Side-chain swaps in a minibinder against a fungal Cu-Zn superoxide dismutase

The target was superoxide dismutase [Cu-Zn] from Cylindrobasidium torrendii FP15055 ss-10.

Target sequence: MMMMSKSSIVFAVGLVASAVSASSMKSRTDTEPRTAIVVLDHISPSSNVSGTVWFSQACADSPVQISGHIEGLAPNSPHGAHVHQLGNLTAGCASSGGHFNPFNQTHGAPSDEVRHVGDMGNLVADEGGVIEFELEDVWMSLYESDTSILGRTLVLHGGQDDLGKGGNQTSLENGNSGDRIACGIVGFA

Starting binder: MDENFDEEDEREMEAIQVALLRLIRAMLRAGLSQTPEGFEAILLLMRLYLRYKRARDAYRRRQ

In silico complex, binder last:
Amino acid sequence: MMMMSKSSIVFAVGLVASAVSASSMKSRTDTEPRTAIVVLDHISPSSNVSGTVWFSQACADSPVQISGHIEGLAPNSPHGAHVHQLGNLTAGCASSGGHFNPFNQTHGAPSDEVRHVGDMGNLVADEGGVIEFELEDVWMSLYESDTSILGRTLVLHGGQDDLGKGGNQTSLENGNSGDRIACGIVGFA
Amino acid sequence: MDENFDEEDEREMEAIQVALLRLIRAMLRAGLSQTPEGFEAILLLMRLYLRYKRARDAYRRRQ
Repeated sequence: MMMMSKSSIVFAVGLVASAVSASSMKSRTDTEPRTAIVVLDHISPSSNVSGTVWFSQACADSPVQISGHIEGLAPNSPHGAHVHQLGNLTAGCASSGGHFNPFNQTHGAPSDEVRHVGDMGNLVADEGGVIEFELEDVWMSLYESDTSILGRTLVLHGGQDDLGKGGNQTSLENGNSGDRIACGIVGFA
Repeated sequence: MDENFDEEDEREMEAIQVALLRLIRAMLRAGLSQTPEGFEAILLLMRLYLRYKRARDAYRRRQ
């Protein structure tokens, strides 16, 4: 049996991706970089959390780069973070709904193939109670698509996300991440 | 992980990862996720992408 060379595989996959892109019906400005910002401006009364999270995407075919600075957390504490479906904050973070899950998958880690689009895993505070982080996400989008996060809510939780591995139904729904301690709308920067 | 995995292999796996991600994103933009068959194909490609990522991460840890 003859095996394709690695260079032939890369060429073949690249050719298919180009053909799919060329057959798209959408007229686009999708080569222009986009950025979005979340200001954590809805905060649980028992919390002193504050911070900002940035999303950037070089073009529609690129992964989303996520970074942020969040303060006011317990030292060395892990916190589940997720984009939730709705931008409805009329009842604080509670009205934002569940994790953004356009494909009806169970909750997982960002590195899992089965996960919510909104899943971001755990953000970990340092000894000073500060989260500084960078992530790359392959599902989220700042362009028009089923996976667009614009106008939805980023929620930071009080507890650790079990990444879908907690062994109960709630683990598969939200990772047992606890209370919603801070949130904000994902808007164009 | 193959002990004969070298720097050229790592660069080729990186190129494969990039091509896979571009294909996945293009399929999402084309709306292929709106059918069960299209989403299943996207998920299969994502599984392959993650496999290459894990292999590259393992190589880099050895360096």

All structures and effects were computed from predicted complexes, and nothing was measured in a laboratory.

Variant 1. The swaps p.Arg25Met and p.Leu28Ile altered the binder's first helix. Arg25 had lain against target Asp61 and hydrogen-bonded to the backbone of Val138, Trp139 and Met140, while Leu28 had contacted target Phe103 and Trp139. Predicted binding was much weaker than for the starting design, the initial baseline. No reliable pose emerged, possibly because methionine cannot donate arginine's hydrogen bonds.

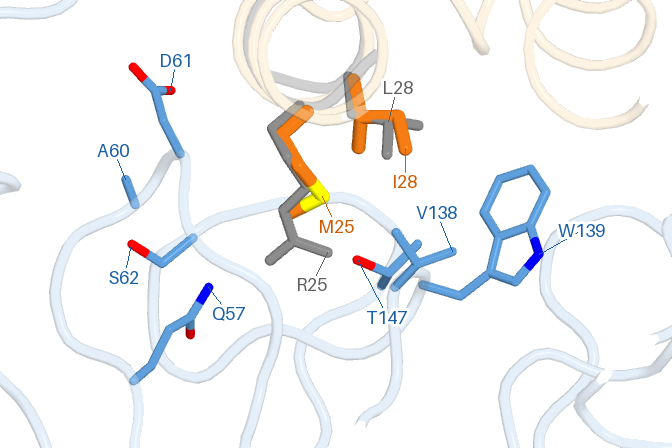
p.Arg25Met and p.Leu28Ile, overlaid on the baseline pose near target Asp61, Val138 and Trp139, with old side chains gray, new ones orange and target residues blue. These views use one predicted model apiece and draw its polar contacts as dashes; the text goes by what most predictions agree on, which may be fewer bonds.

Variant 2. The same backbone-bonding arginine and aromatic-facing leucine underwent p.Arg25Val and p.Leu28Ser. Predicted affinity fell sharply, and the binder's placement was uncertain. Valine lacks arginine's reach and donors, and serine offers aromatic rings little nonpolar surface, so either could have been responsible.

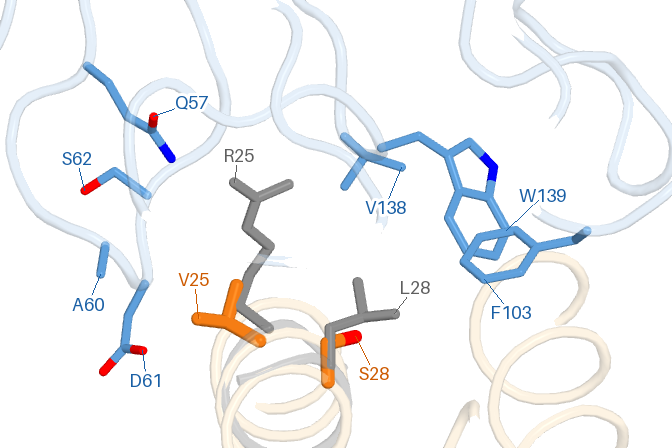
p.Arg25Val and p.Leu28Ser, overlaid on the baseline pose near target Asp61, Phe103 and Trp139.

Variant 3. The swaps p.Ile16Ala and p.Leu23Glu replaced residues facing a target helix, Ile16 at Val10 and Leu23 at Val16 and Ala17. The pair was predicted to impair binding. Ala16 only grazed target Ile9, while Glu23 kept leucine's partners. A charge against this nonpolar surface, or the lost bulk at position 16, may have been costly.

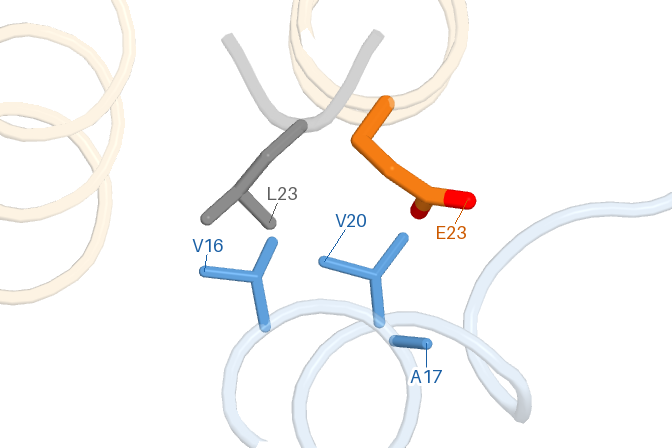
p.Leu23Glu beside target Val16, Ala17 and Val20.

Variant 4. Here p.Leu20Ile changed a contact with target Val13, and p.Arg25Val removed the donor to the target's Val138–Met140 backbone. Predicted binding was greatly reduced. Again no dependable pose was found, which implicated the recurring loss of Arg25.

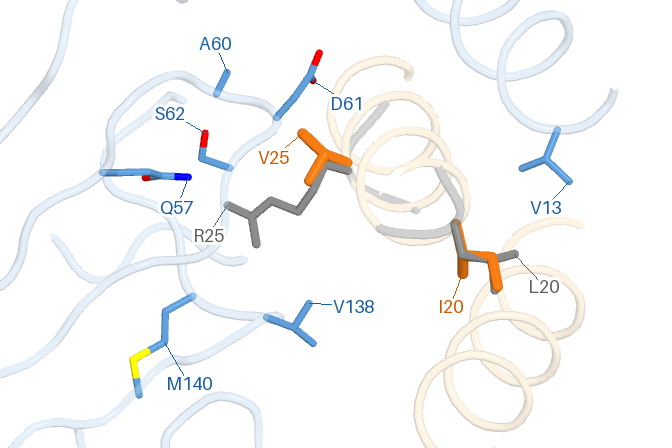
p.Arg25Val and p.Leu20Ile, overlaid on the baseline pose near target Val13, Asp61 and Val138.

Variant 5. Ala15 had touched target Val10, and Ile42, in the binder's second helix, had touched target Trp139. With p.Ala15Ser and p.Ile42Gln, predicted affinity fell. Both new residues kept those partners, but their polar groups probably suited the hydrophobic surfaces less well.

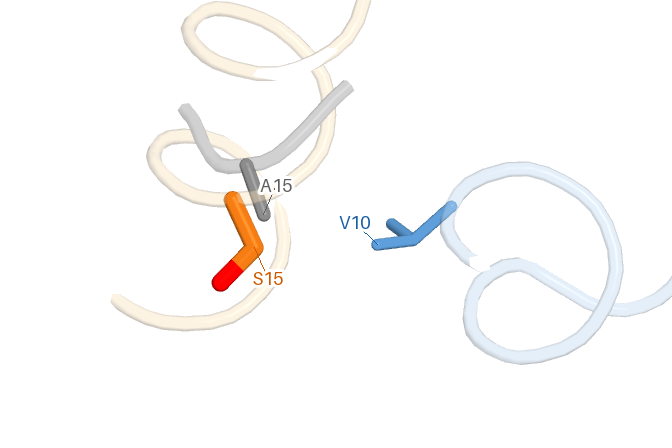
p.Ala15Ser beside target Val10.

Variant 6. The swap p.Arg25Asn shortened the backbone-bonding side chain, and p.Gln34His changed a binder loop residue that had brushed target Asp146. Predicted binding was far weaker. The complex could not be modelled with confidence, suggesting that polarity at position 25 was insufficient without arginine's length or charge.

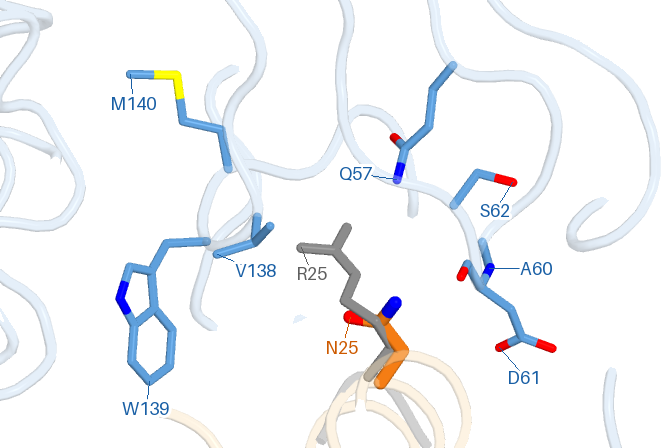
p.Arg25Asn near target Asp61, Val138, Trp139 and Met140.

Variant 7. The swaps were p.Ile16Leu, opposite target Val10, and p.Leu21Tyr, opposite target Pro63 and Val138. Predicted affinity rose markedly, and this variant became the baseline. Tyr21 kept leucine's partners, reached target Asp61 and Ser62, and hydrogen-bonded to the Val138 backbone, whereas Leu16 made no consistent contact. The tyrosine's broad ring and hydroxyl offered the likelier explanation, although neither swap was tested alone.

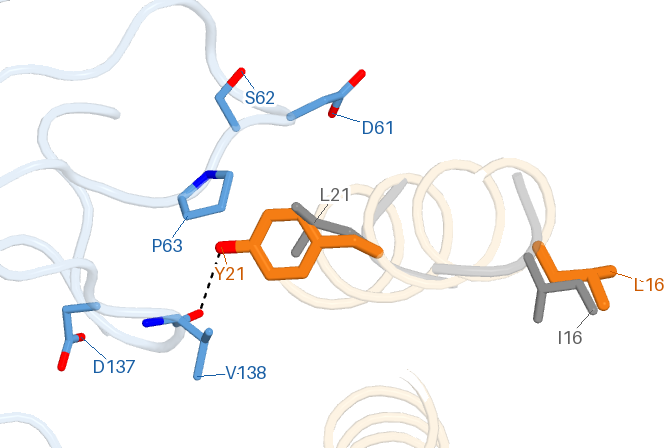
p.Leu21Tyr and p.Ile16Leu, with the old binder overlaid on the new pose, near target Asp61, Ser62, Pro63 and Val138.

Variant 8. In the second helix, p.Phe39Met replaced a ring touching target Phe103 and Gln105, and p.Leu44Ala trimmed a residue with no regular target contact. Predicted binding was improved, and both swaps joined the baseline. Met39 retained only Phe103, and Ala44 stayed clear of the target. Binder Arg25 traded a hydrogen bond to target Ser141 for one to the Ser62 backbone, and binder Leu28 reached target Thr147. Flexible methionine may have let its neighbors settle, though the swaps were not separated.

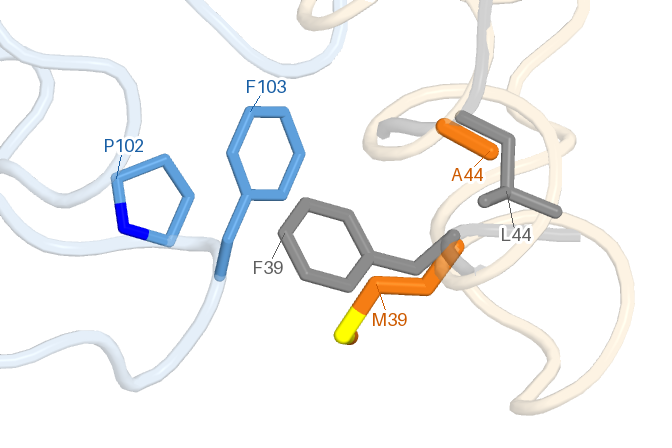
p.Phe39Met and p.Leu44Ala, with the old binder overlaid on the new pose, near target Pro102 and Phe103.

Variant 9. Neither p.Glu40Ala nor p.Ala55Pro, both in the second helix, replaced a residue in steady touch with the target. Together they were predicted to impair binding severely. The new residues also made no lasting contact, but the pose shifted and the first helix lost contacts with target Lys6, Val10 and Val13. Proline, which cannot donate a backbone hydrogen bond, may have distorted the second helix.

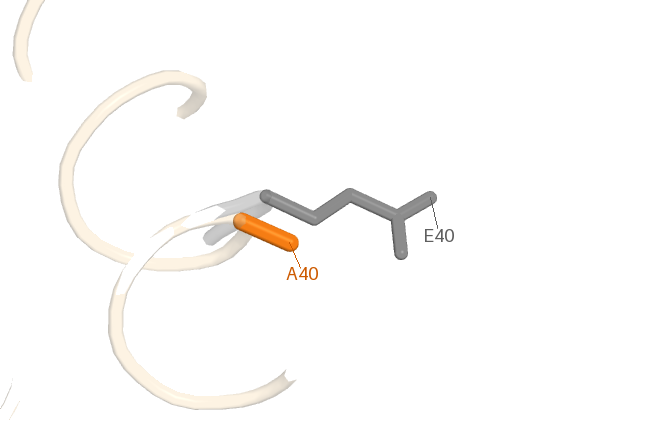
p.Glu40Ala, with no target residue near enough to draw.

Variant 10. This variant paired p.Asp6Asn, in a binder loop, with p.Ala55Pro; neither original residue had engaged the target consistently. Predicted binding was reduced. Both sites stayed out of contact, yet contacts with target Lys6, Val10 and Val13 were again lost, pointing to the shared proline.

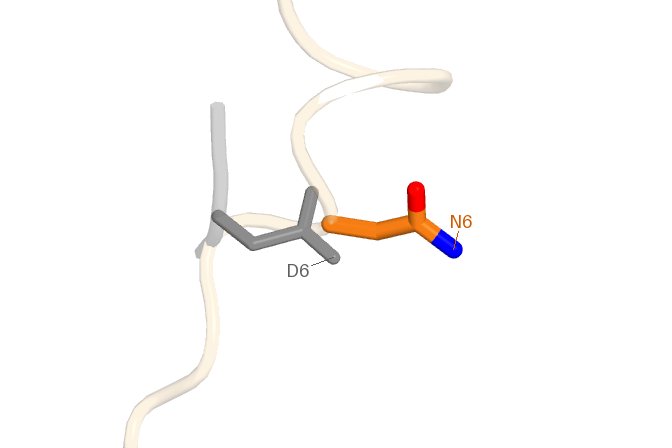
p.Asp6Asn, with no target residue near enough to draw.

Variant 11. The swap p.Gln17Met changed a residue without a regular target partner, and p.Arg51Glu reversed a charge that had formed a salt bridge with target Glu113. Predicted binding was essentially unchanged, and the baseline was kept. Neither new residue engaged the target. The bridge appeared dispensable, perhaps because binder Arg47 and Arg54 also paired with Glu113.

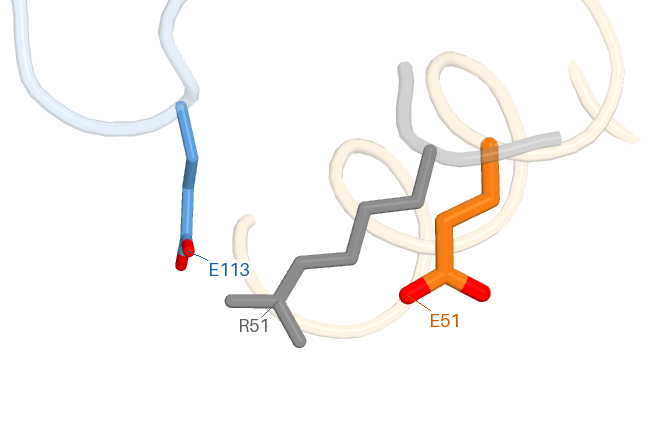
p.Arg51Glu near target Glu113.

Variant 12. Arg25 had bonded to the target backbone at Ser62 and Val138–Met140, and Arg54 had paired with target Glu113. The swaps p.Arg25Gln and p.Arg54Lys were predicted to impair binding. Gln25 still touched Asp61 but made none of those backbone bonds, and Lys54 lost the salt bridge. The result again fitted a need for arginine at position 25, although Lys54 may have contributed.

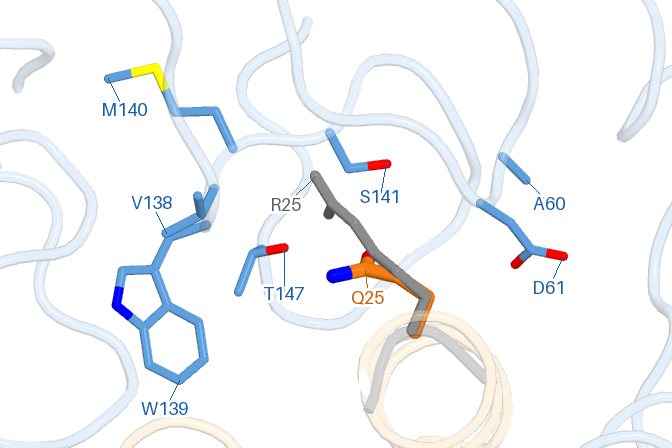
p.Arg25Gln near target Asp61, Val138, Trp139 and Met140.

Variant 13. The swaps p.Ala15Trp and p.Ala19Thr enlarged alanines that had rested against target Val10 and Val13, respectively. Predicted affinity fell. Neither replacement held its contact, and binder Glu12, Leu16 and Leu23 also lost contacts along that target helix. Larger side chains probably kept the helices from approaching closely.

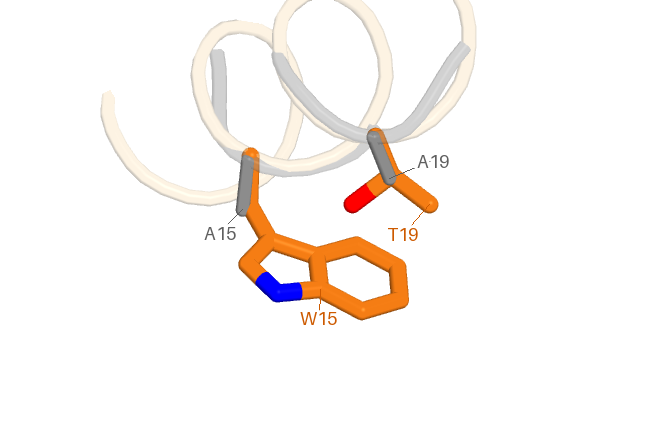
p.Ala19Thr and p.Ala15Trp, with the old binder overlaid on the new pose and no target residue near enough to draw.

Variant 14. Met27 had lightly touched target Val20 and Asp146, and Arg51 had paired with target Glu113. With p.Met27Gln and p.Arg51Gln, predicted binding was much weaker. Both glutamines lacked stable contacts, and the pose moved. Since variant 11 had tolerated losing Arg51, suspicion fell on Met27, which may have supported the binder's fold; its slight target contacts explained little.

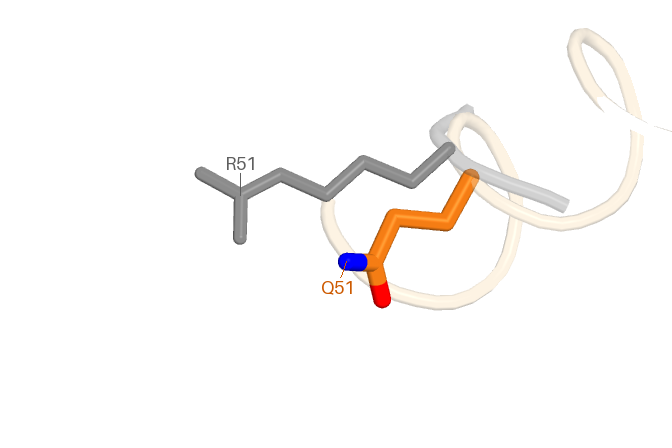
p.Arg51Gln, with the old binder overlaid on the new pose and no target residue near enough to draw.

Variant 15. The swap p.Arg22Gln altered a contact with target Asp61, and p.Leu23Ile altered contacts with target Val13, Val16 and Ala17. A large drop in affinity was predicted. Gln22 disengaged, Ile23 lost Val13, and binder Arg29 lost its hydrogen bond to target Ser21. Removing a positive charge near Asp61, or adding a β-branched residue to the helix, could have loosened the fit.

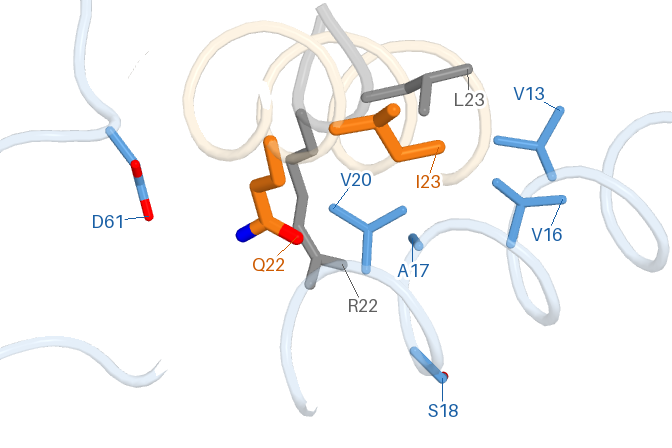
p.Leu23Ile and p.Arg22Gln near target Val13, Val16, Ala17 and Asp61.

Variant 16. Leu43 had contacted target Phe103, Gln105 and Trp139, and Arg47 had formed a salt bridge with target Glu113. After p.Leu43Gln and p.Arg47Lys, predicted binding was weaker. Lys47 preserved the bridge, whereas Gln43 hydrogen-bonded to Gln105 but left both aromatic rings. The new bond probably did not repay the lost hydrophobic contact.

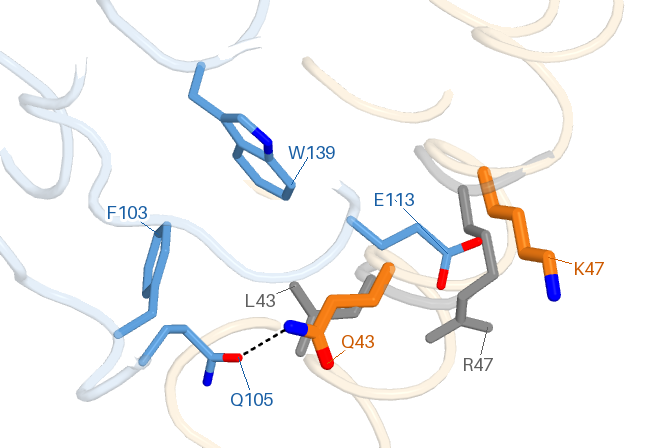
p.Leu43Gln and p.Arg47Lys near target Phe103, Gln105, Glu113 and Trp139.

Variant 17. The swaps p.Arg22Tyr and p.Gln34Met replaced residues that had touched target Asp61 and skimmed target Asp146, respectively. Predicted binding was sharply reduced. Tyr22 kept Asp61 and added contact with target Ala17 and a hydrogen bond to Ser21. Met34 remained marginal, and binder Ser33 lost a backbone hydrogen bond to Asp146. As in variant 15, the missing charge at position 22 may have mattered, though the contacts did not clearly account for so large a fall.

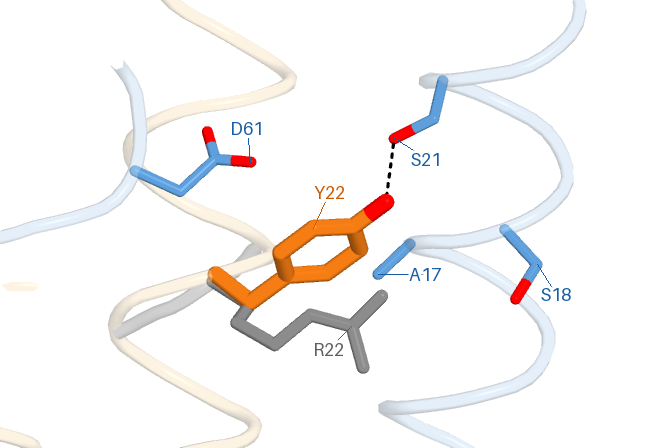
p.Arg22Tyr near target Ala17, Ser21 and Asp61.

The best design was variant 8, carrying p.Ile16Leu, p.Leu21Tyr, p.Phe39Met and p.Leu44Ala. Its interface was modelled confidently, and its predicted binding was far stronger than that of the starting design.

Final binder: MDENFDEEDEREMEALQVALYRLIRAMLRAGLSQTPEGMEAILALMRLYLRYKRARDAYRRRQ

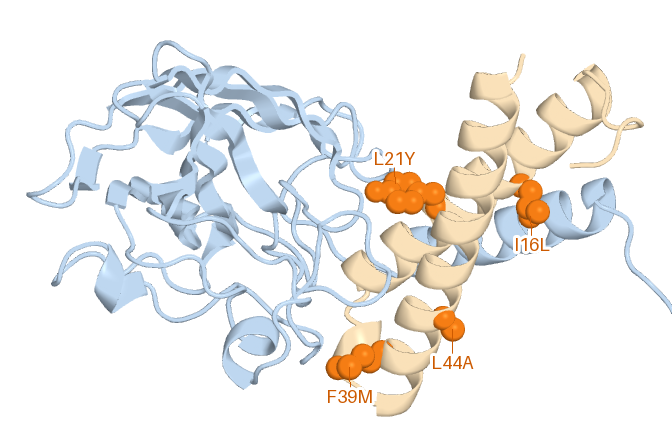
The whole final complex, with the target pale blue, the binder pale orange and side chains that differ from the start as orange spheres.

The predictions favored a binder that anchored on the target's Asp61–Pro63 and Val138–Met140 loops, with Arg25 bonding to backbone atoms, Tyr21 supplying a ring and a hydroxyl, and Arg22 and Arg29 beside target Asp61. Along the target helix from Val10 to Val20, they favored small alanines at binder positions 15 and 19 and leucine at 23. Target Phe103 and Trp139 were best matched by nonpolar side chains, namely binder Leu28, Met39, Ile42, Leu43 and Met46. Positive charge faced target Glu113, although binder Arg51 seemed expendable.

With the caveat that every swap was tested in a pair, the predictions argued against replacing binder Arg25, Arg22 or Met27, placing polar groups on the hydrophobic patches, enlarging the close-fitting alanines, or putting proline in the second helix.